# Edits to a minibinder against an ABM domain-containing protein

The target is a bacterial ABM domain-containing protein.

Target sequence: MSQPYLQVIAHYHAQPGAQEQVGALLARLAEHTRTEPANLYYEYFQSGSDPCHFVILEKYRDMHGLDEHRQTAHFQAIGIGQIIPLLARREVESHMVTPDS

Starting binder sequence: SNITKEEAVKKAKKIAKKLEKYIEEKGVDDEEALETLKNLKNSIAYFARIPDSEENRDMVKPIIMWLQKLRELLGEDVVDEKDIEELKKYLQ

Predicted structure:
């Protein structure tokens, strides 16, 4: 029924005091990312226990889709140019998922 | 012809300080220029604090990108292309 997809899980840890800016920039990045043909899902969440900690859940058809996302003008300008410089650290992982139903 | 990370950081900070002074002295109120300067300063600060490693060398690229944008917004007389080219030597 459902096709396989690439699940991306990104953890962004904002520098203290930057969490509101990071949240606002993530809203803009998400809006642009959802227009990408290869993006199947993009949503971000702020930790209830650590307001500097954000988790971003992304889905792409495959690694090619993620590579295209990373080359977009909006990821280059918003992600790399604005969000990442406001982070203390980040961790990103991905894996293919084969849905069972 | 290459420069070190420390030289690149020092050069970028000097350029940003000059541009901040220019904006203040001329009363630049262009929102896009003010936002771009803020982004430049954030990118310089980030670049300065991350480890000096091969995988982190590319983080000078956002600094170059924001300087090119400021050159577009403020004018070629304000943002010297030679300063941008000097920073690019870090990538060589």
């Amino acid at each position: 029924m459902s096709q396989p997809y690439l699940q991306v899980i990104a953890h962004y840890h904002a520098q203290p005091g930057a969490q509101e800016q990071v949240g606002a920039l993530l809203a803009r990045l998400a809006e642009h990312t959802r227009t990408e043909p290869a993006n199947l899902y993009y949503e971000y969440f702020q930790s209830g226990s650590d307001p500097c900690h954000f988790v971003i859940l992304e889905k792409y058809r495959d690694m090619h889709g993620l590579d295209e996302h990373r080359q977009t003008a909006h990821f280059q300008a918003i992600g790399i140019g604005q969000i990442i410089p406001l982070l203390a650290r980040r961790e990103v992982e991905s894996h293919m998922v084969t849905p069972d139903s | 012809s290459n420069i070190t990370k420390e030289e690149a950081v020092k050069k970028a900070k000097k350029i940003a300080k000059k541009l901040e002074k220019y904006i203040e002295e001329k009363g630049v109120d262009d929102e896009e220029a003010l936002e771009t300067l803020k982004n430049l300063k954030n990118s310089i600060a980030y670049f300065a604090r991350i480890p000096d490693s091969e995988e982190n060398r590319d983080m000078v690229k956002p600094i170059i990108m924001w300087l090119q944008k400021l050159r577009e917004l403020l004018g070629e007389d304000v943002v010297d292309e030679k300063d941008i080219e000097e920073l690019k030597k870090y990538l060589q």

All structures and binding outcomes described here are computed predictions, not measurements.

## Trial 1

Changing binder tyrosine 46 to isoleucine, arginine 49 to glutamine and tryptophan 66 to histidine reduces predicted binding relative to the starting design, which remains the template, the best design so far.

In the template, Tyr46 on helix 2 rests against target Ile84 and Pro85, while Arg49 hydrogen-bonds to the target backbone at Pro85 and Leu87. On helix 3, Trp66 covers target Gly81 and Gln82 and hydrogen-bonds to the glycine's backbone. The variant cannot be placed reliably on the target. Its smaller side chains may fall short of these partners, although no single edit can be blamed.

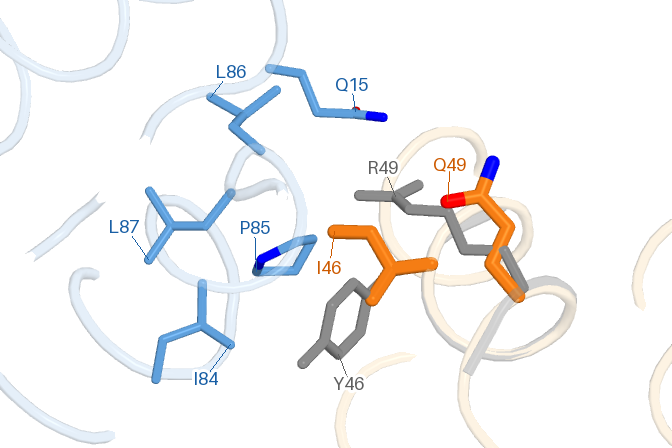
Tyrosine 46 to isoleucine and arginine 49 to glutamine, overlaid on the template's pose near target Ile84, Pro85 and Leu87, with old side chains gray, new ones orange and target residues blue. Dashes in these pictures mark polar contacts in a single prediction; the text counts only contacts that most of the models share.

## Trial 2

With proline 62 changed to alanine, the design is predicted to be a far superior binder, and it becomes the template.

Pro62, in helix 3, lies against target Ile80, whereas Ala62 only grazes Ile80 and Gly81. The gains appear elsewhere: binder Glu55 forms a salt bridge with target Arg90, and binder Asp58 settles against target Ile80. Proline lacks the amide hydrogen needed for regular helical bonding, so alanine plausibly lets this helix sit better along the target.

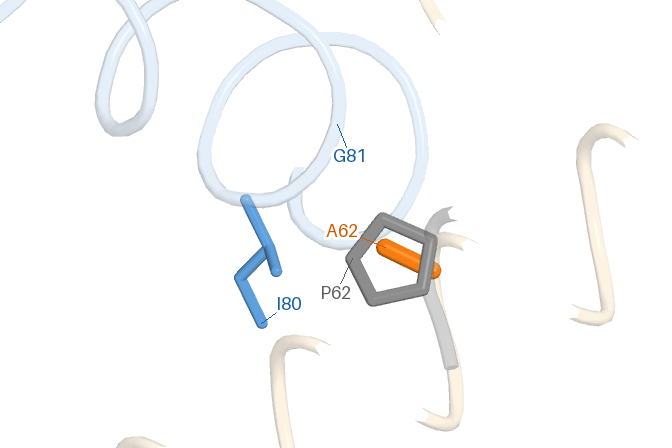
Proline 62 to alanine, beside target Ile80 and Gly81.

## Trial 3

Editing asparagine 39 to aspartate loosens the binder's predicted grip, and the template stands.

Asn39, in helix 2, leans on target Gln82. Asp39 keeps that contact and adds a hydrogen bond to it, so the contacts do not explain the loss. One possibility is that partly removing a carboxylate from water costs more than the bond returns.

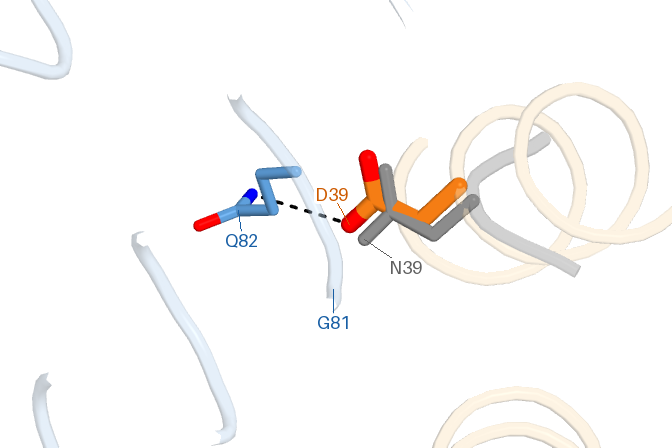
Asparagine 39 to aspartate, beside target Gly81 and Gln82.

## Trial 4

The aspartate 30 to serine variant looks level with the template in the prediction and is not kept. Neither side chain makes lasting contact with the target from this binder loop, which probably explains why losing the charge matters little.

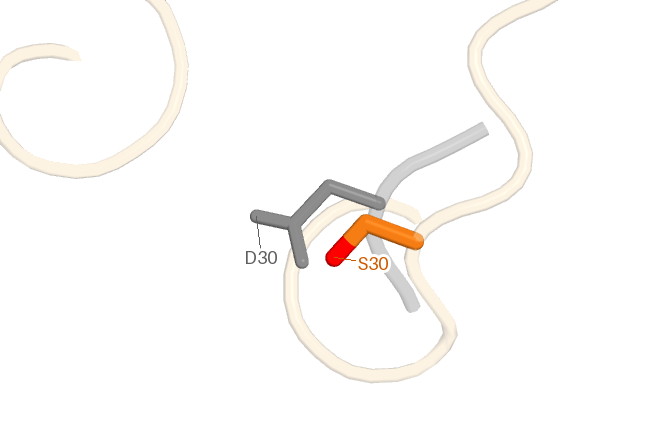
Aspartate 30 to serine, with no target residue close enough to draw.

## Trial 5

What tyrosine 46 to glutamate does to predicted binding is reduce it sharply, and the edit is dropped.

The binder's aromatic ring lies on target Ile84 and Pro85; with glutamate, no dependable binding arrangement emerges. Both target side chains are nonpolar, and a carboxylate presumably offers them less surface while resisting burial. This single edit shows that position 46 matters in its own right.

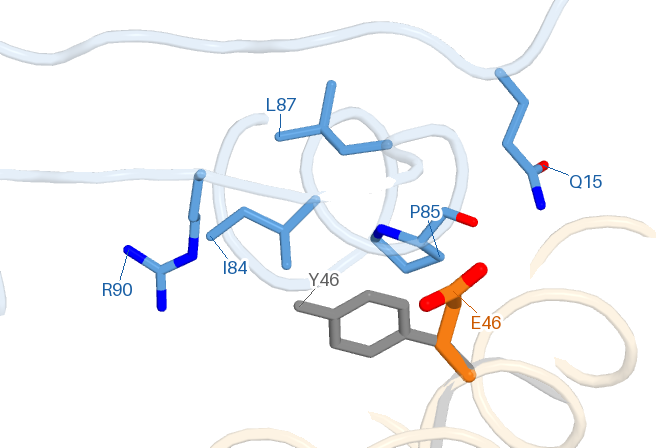
Tyrosine 46 to glutamate, overlaid on the template's pose near target Ile84 and Pro85.

## Trial 6

With lysine 88 changed to glutamate, predicted binding is maintained, and the template stays. This position in binder helix 4 has no stable target partner before or after, consistent with its tolerance of a reversed charge.

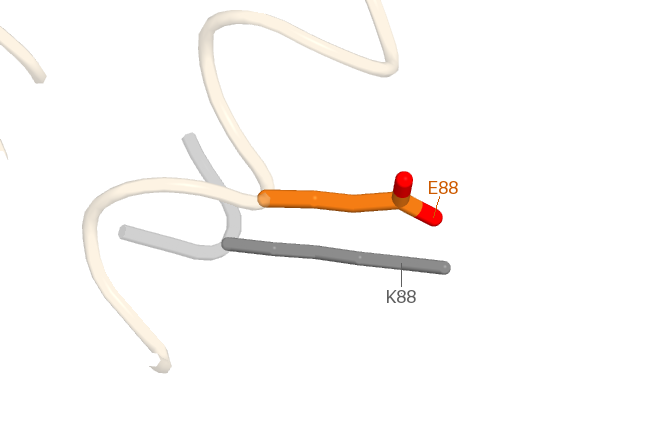
Lysine 88 to glutamate, with no target residue nearby.

## Trial 7

The joint effect of asparagine 42 to isoleucine, serine 43 to isoleucine and methionine 65 to histidine is a large fall in predicted binding. None is retained.

In the template, binder Asn42 brushes target Pro85 and Leu86, Ser43 hydrogen-bonds to the backbone of target Gly81, and Met65 rests on target Gln76 and Ala77. The variant's position on the target is uncertain. Isoleucine cannot replace the serine hydroxyl, branched side chains may crowd the target helix, and histidine is more polar and less pliable than methionine. Any of these could contribute.

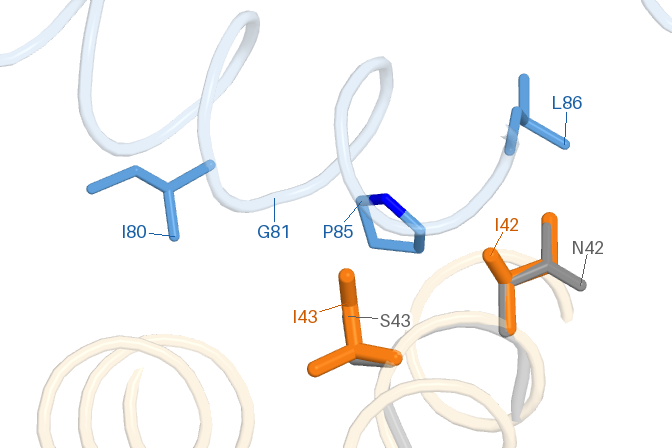
Serine 43 to isoleucine and asparagine 42 to isoleucine, overlaid on the template's pose near target Gly81, Pro85 and Leu86.

## Trial 8

With isoleucine 23 to valine, glutamate 55 to aspartate and aspartate 80 to glycine installed, the design is expected to be an equivalent binder. The template is unchanged.

Binder positions 23, in helix 1, and 80, in a loop, make no sustained target contact. Asp55 preserves the salt bridge to target Arg90, suggesting that this pairing tolerates a shorter acid.

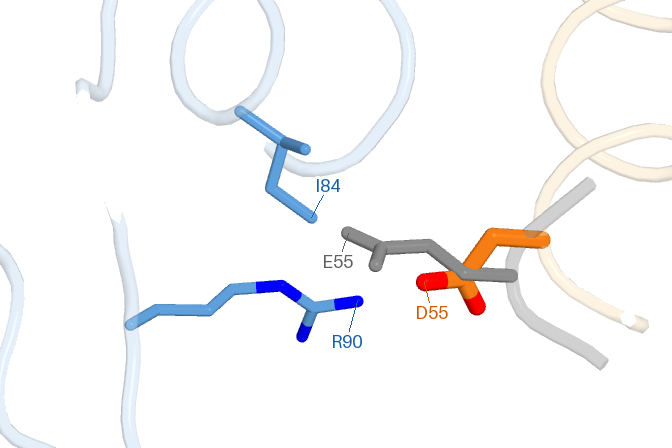
Glutamate 55 to aspartate, beside target Ile84 and Arg90.

## Trial 9

Editing glutamate 31 to lysine leaves the modelled grip essentially unchanged, so the template keeps Glu31. Although binder helix 2 supplies several interface residues, this position does not consistently engage the target with either charge.

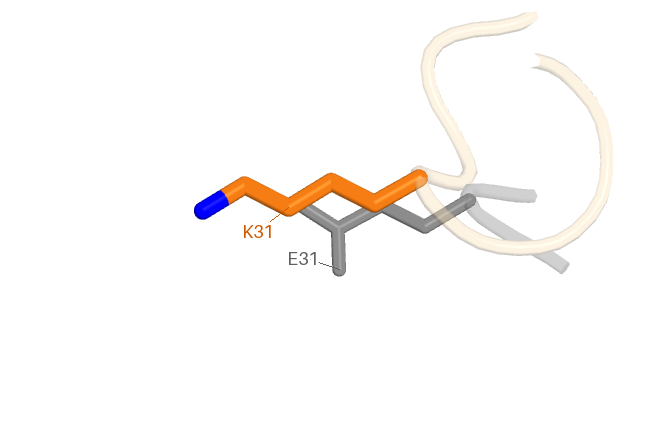
Glutamate 31 to lysine, with no target residue in range.

## Trial 10

The glutamine 68 to glutamate variant looks like neither a gain nor a loss in predicted binding and is set aside. Position 68 is close to Trp66 along binder helix 3, but neither the amide nor the acid holds a contact with the target.

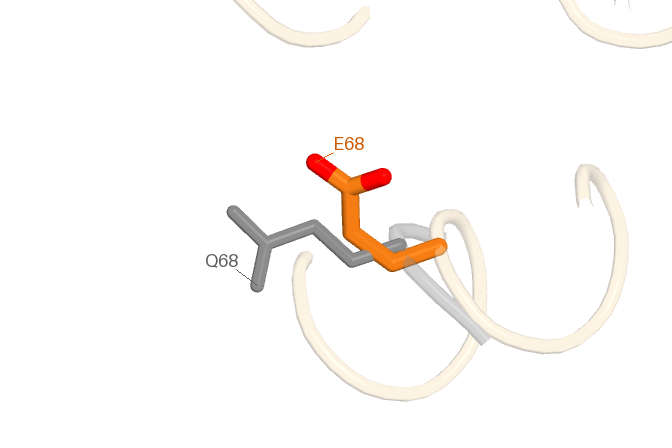
Glutamine 68 to glutamate, with no target residue near enough to show.

## Trial 11

What aspartate 30 to serine, methionine 59 to glutamine and lysine 89 to leucine together do to predicted binding is improve it. All three enter the template.

Met59, in binder helix 3, lies against target Ile80 and Pro85; Gln59 instead hydrogen-bonds to the backbone of Ile80. Glutamine has a similar reach, and its amide can satisfy an exposed backbone group. Binder positions 30 and 89 lack lasting target contacts, and the serine edit alone is neutral in trial 4. Gln59 is thus a plausible source of the gain, but the trial does not separate it from its companions.

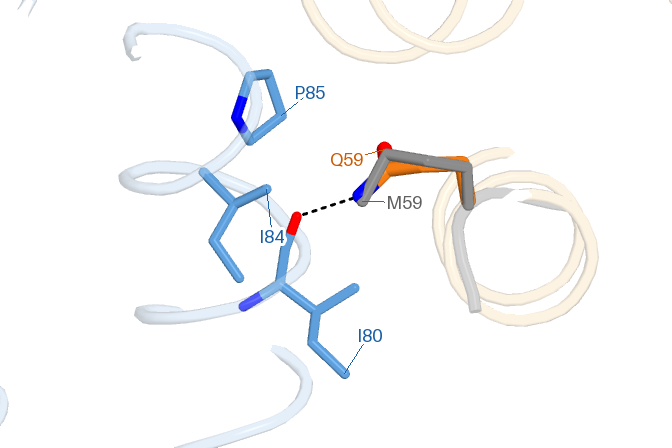
Methionine 59 to glutamine, beside target Ile80, Ile84 and Pro85.

## Trial 12

With tyrosine 46 to alanine, arginine 49 to proline and glutamine 59 to isoleucine applied, predicted binding is greatly reduced, and the template stands.

The variant has no trustworthy placement on the target. It gives up the ring that covers target Ile84 and Pro85, along with the side chains that bond to the target backbone at Ile80, Pro85 and Leu87. Proline may also distort binder helix 2. The loss agrees with trial 5, although each edit's share is unknown.

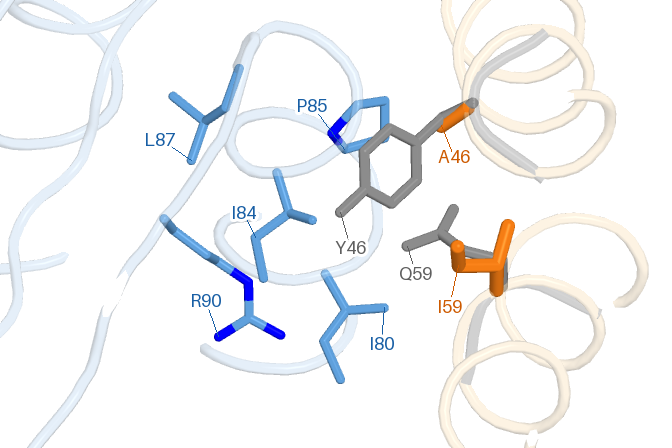
Tyrosine 46 to alanine and glutamine 59 to isoleucine, overlaid on the template's pose near target Ile80, Ile84 and Pro85.

## Trial 13

The effect of aspartate 58 to phenylalanine is weaker predicted binding, and the edit is discarded.

Both side chains rest against target Ile80, which might seem a natural partner for phenylalanine. However, binder Ser43 loses its hydrogen bond to the backbone of target Gly81. The bulky ring on helix 3 may shift the binder enough to disturb the fit of helix 2.

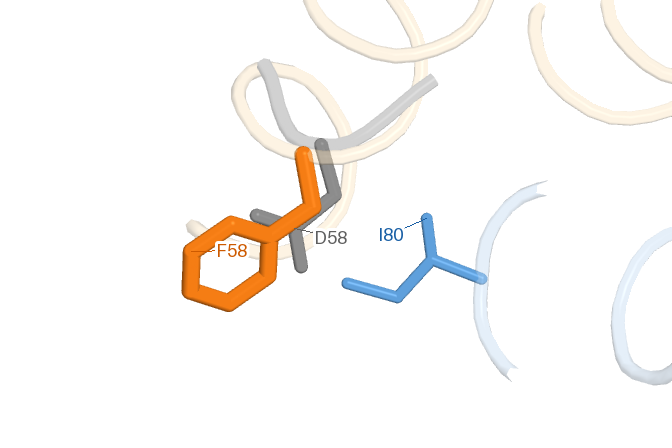
Aspartate 58 to phenylalanine, beside target Ile80.

## Trial 14

With glutamate 55 changed to tyrosine, the design is predicted to be an inferior binder, so Glu55 stays.

Tyrosine lies against target Arg90 but cannot form the salt bridge, and the bond from binder Ser43 to target Gly81 again disappears. Since aspartate is tolerated in trial 8, the lost charge, the added bulk or both are likely causes.

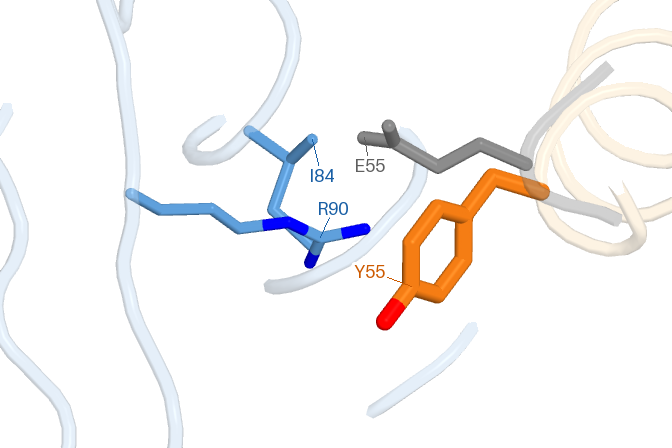
Glutamate 55 to tyrosine, beside target Ile84 and Arg90.

## Trial 15

Grafting isoleucine 15 to valine, lysine 18 to arginine and lysine 82 to glutamate onto the template leaves its predicted grip much the same, and none is carried forward. The conservative edits in binder helix 1 and the charge reversal in helix 4 neither make nor break a persistent target contact.

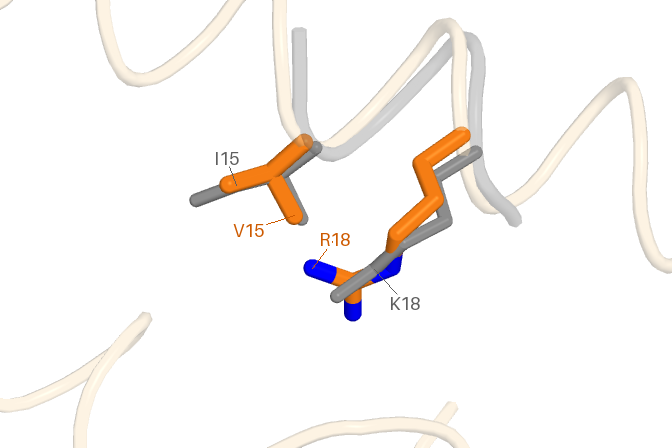
Isoleucine 15 to valine and lysine 18 to arginine, with no target residue nearby.

## Trial 16

The lysine 38 to glutamine variant looks neutral in the prediction and is not adopted. Lys38, in binder helix 2, only skims target Gln21, and glutamine lets that contact lapse. So light a touch apparently contributes little.

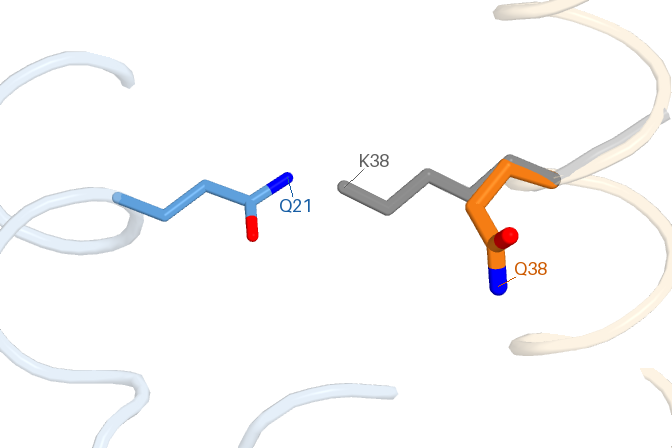
Lysine 38 to glutamine, beside target Gln21.

## Trial 17

Glutamate 31 to lysine, now made on the template from trial 11, does essentially nothing to predicted binding and is left out. As in trial 9, neither binder residue finds a regular partner on the target.

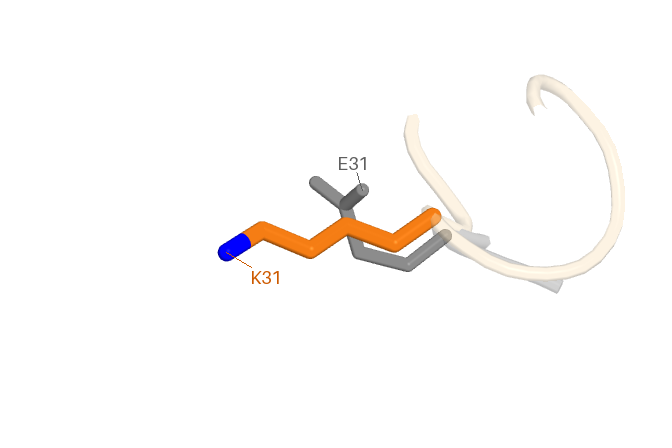
Glutamate 31 to lysine, with no target residue close enough to draw.

## Trial 18

With aspartate 29 to glutamate, glutamate 55 to aspartate and glutamine 92 to valine applied, binding is expected to be maintained, and the template stays.

Binder loop positions 29 and 92 form no stable contact with the target. Asp55 again keeps the salt bridge to target Arg90, supporting the inference that either acid serves.

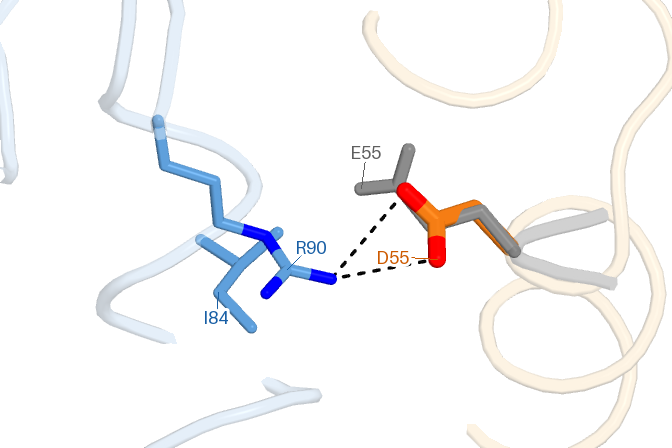
Glutamate 55 to aspartate, near target Ile84 and Arg90.

## The final design and what the target favors

The best design is the template from trial 11, which is predicted to bind far better than the start. It carries proline 62 to alanine, aspartate 30 to serine, methionine 59 to glutamine and lysine 89 to leucine.

Final binder sequence: SNITKEEAVKKAKKIAKKLEKYIEEKGVDSEEALETLKNLKNSIAYFARIPDSEENRDQVKAIIMWLQKLRELLGEDVVDEKDIEELKLYLQ

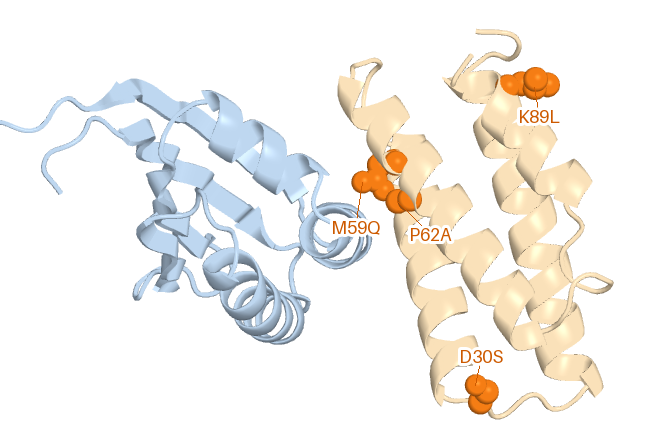
The final complex, with the target pale blue, the binder pale orange and side chains that differ from the start as orange spheres.

The predictions favor a binder whose helices 2 and 3 cover the target from Ala77 to Leu87, combining nonpolar contact with hydrogen bonds to the backbone. Binder Tyr46 supplies a ring for target Ile84 and Pro85, Trp66 covers target Gly81 and Gln82, and Met65 meets target Ala77. Polar groups of suitable reach find the target backbone: binder Ser43 and Trp66 at Gly81, Gln59 at Ile80, and Arg49 at Pro85 and Leu87. Of these binder residues, only Tyr46 is tested alone.

Around this core, the predictions favor helix-forming alanine over proline at binder position 62, an acid at 55 opposite target Arg90, compact aspartate over phenylalanine at 58, and a neutral amide at 39 beside target Gln82. Edits confined to positions without lasting target contact make little difference. The changes to avoid, as modelled, are negative charge at 39 or 46, aromatic bulk at 55 or 58, and combinations that strip away the side chains bonding to the target's backbone.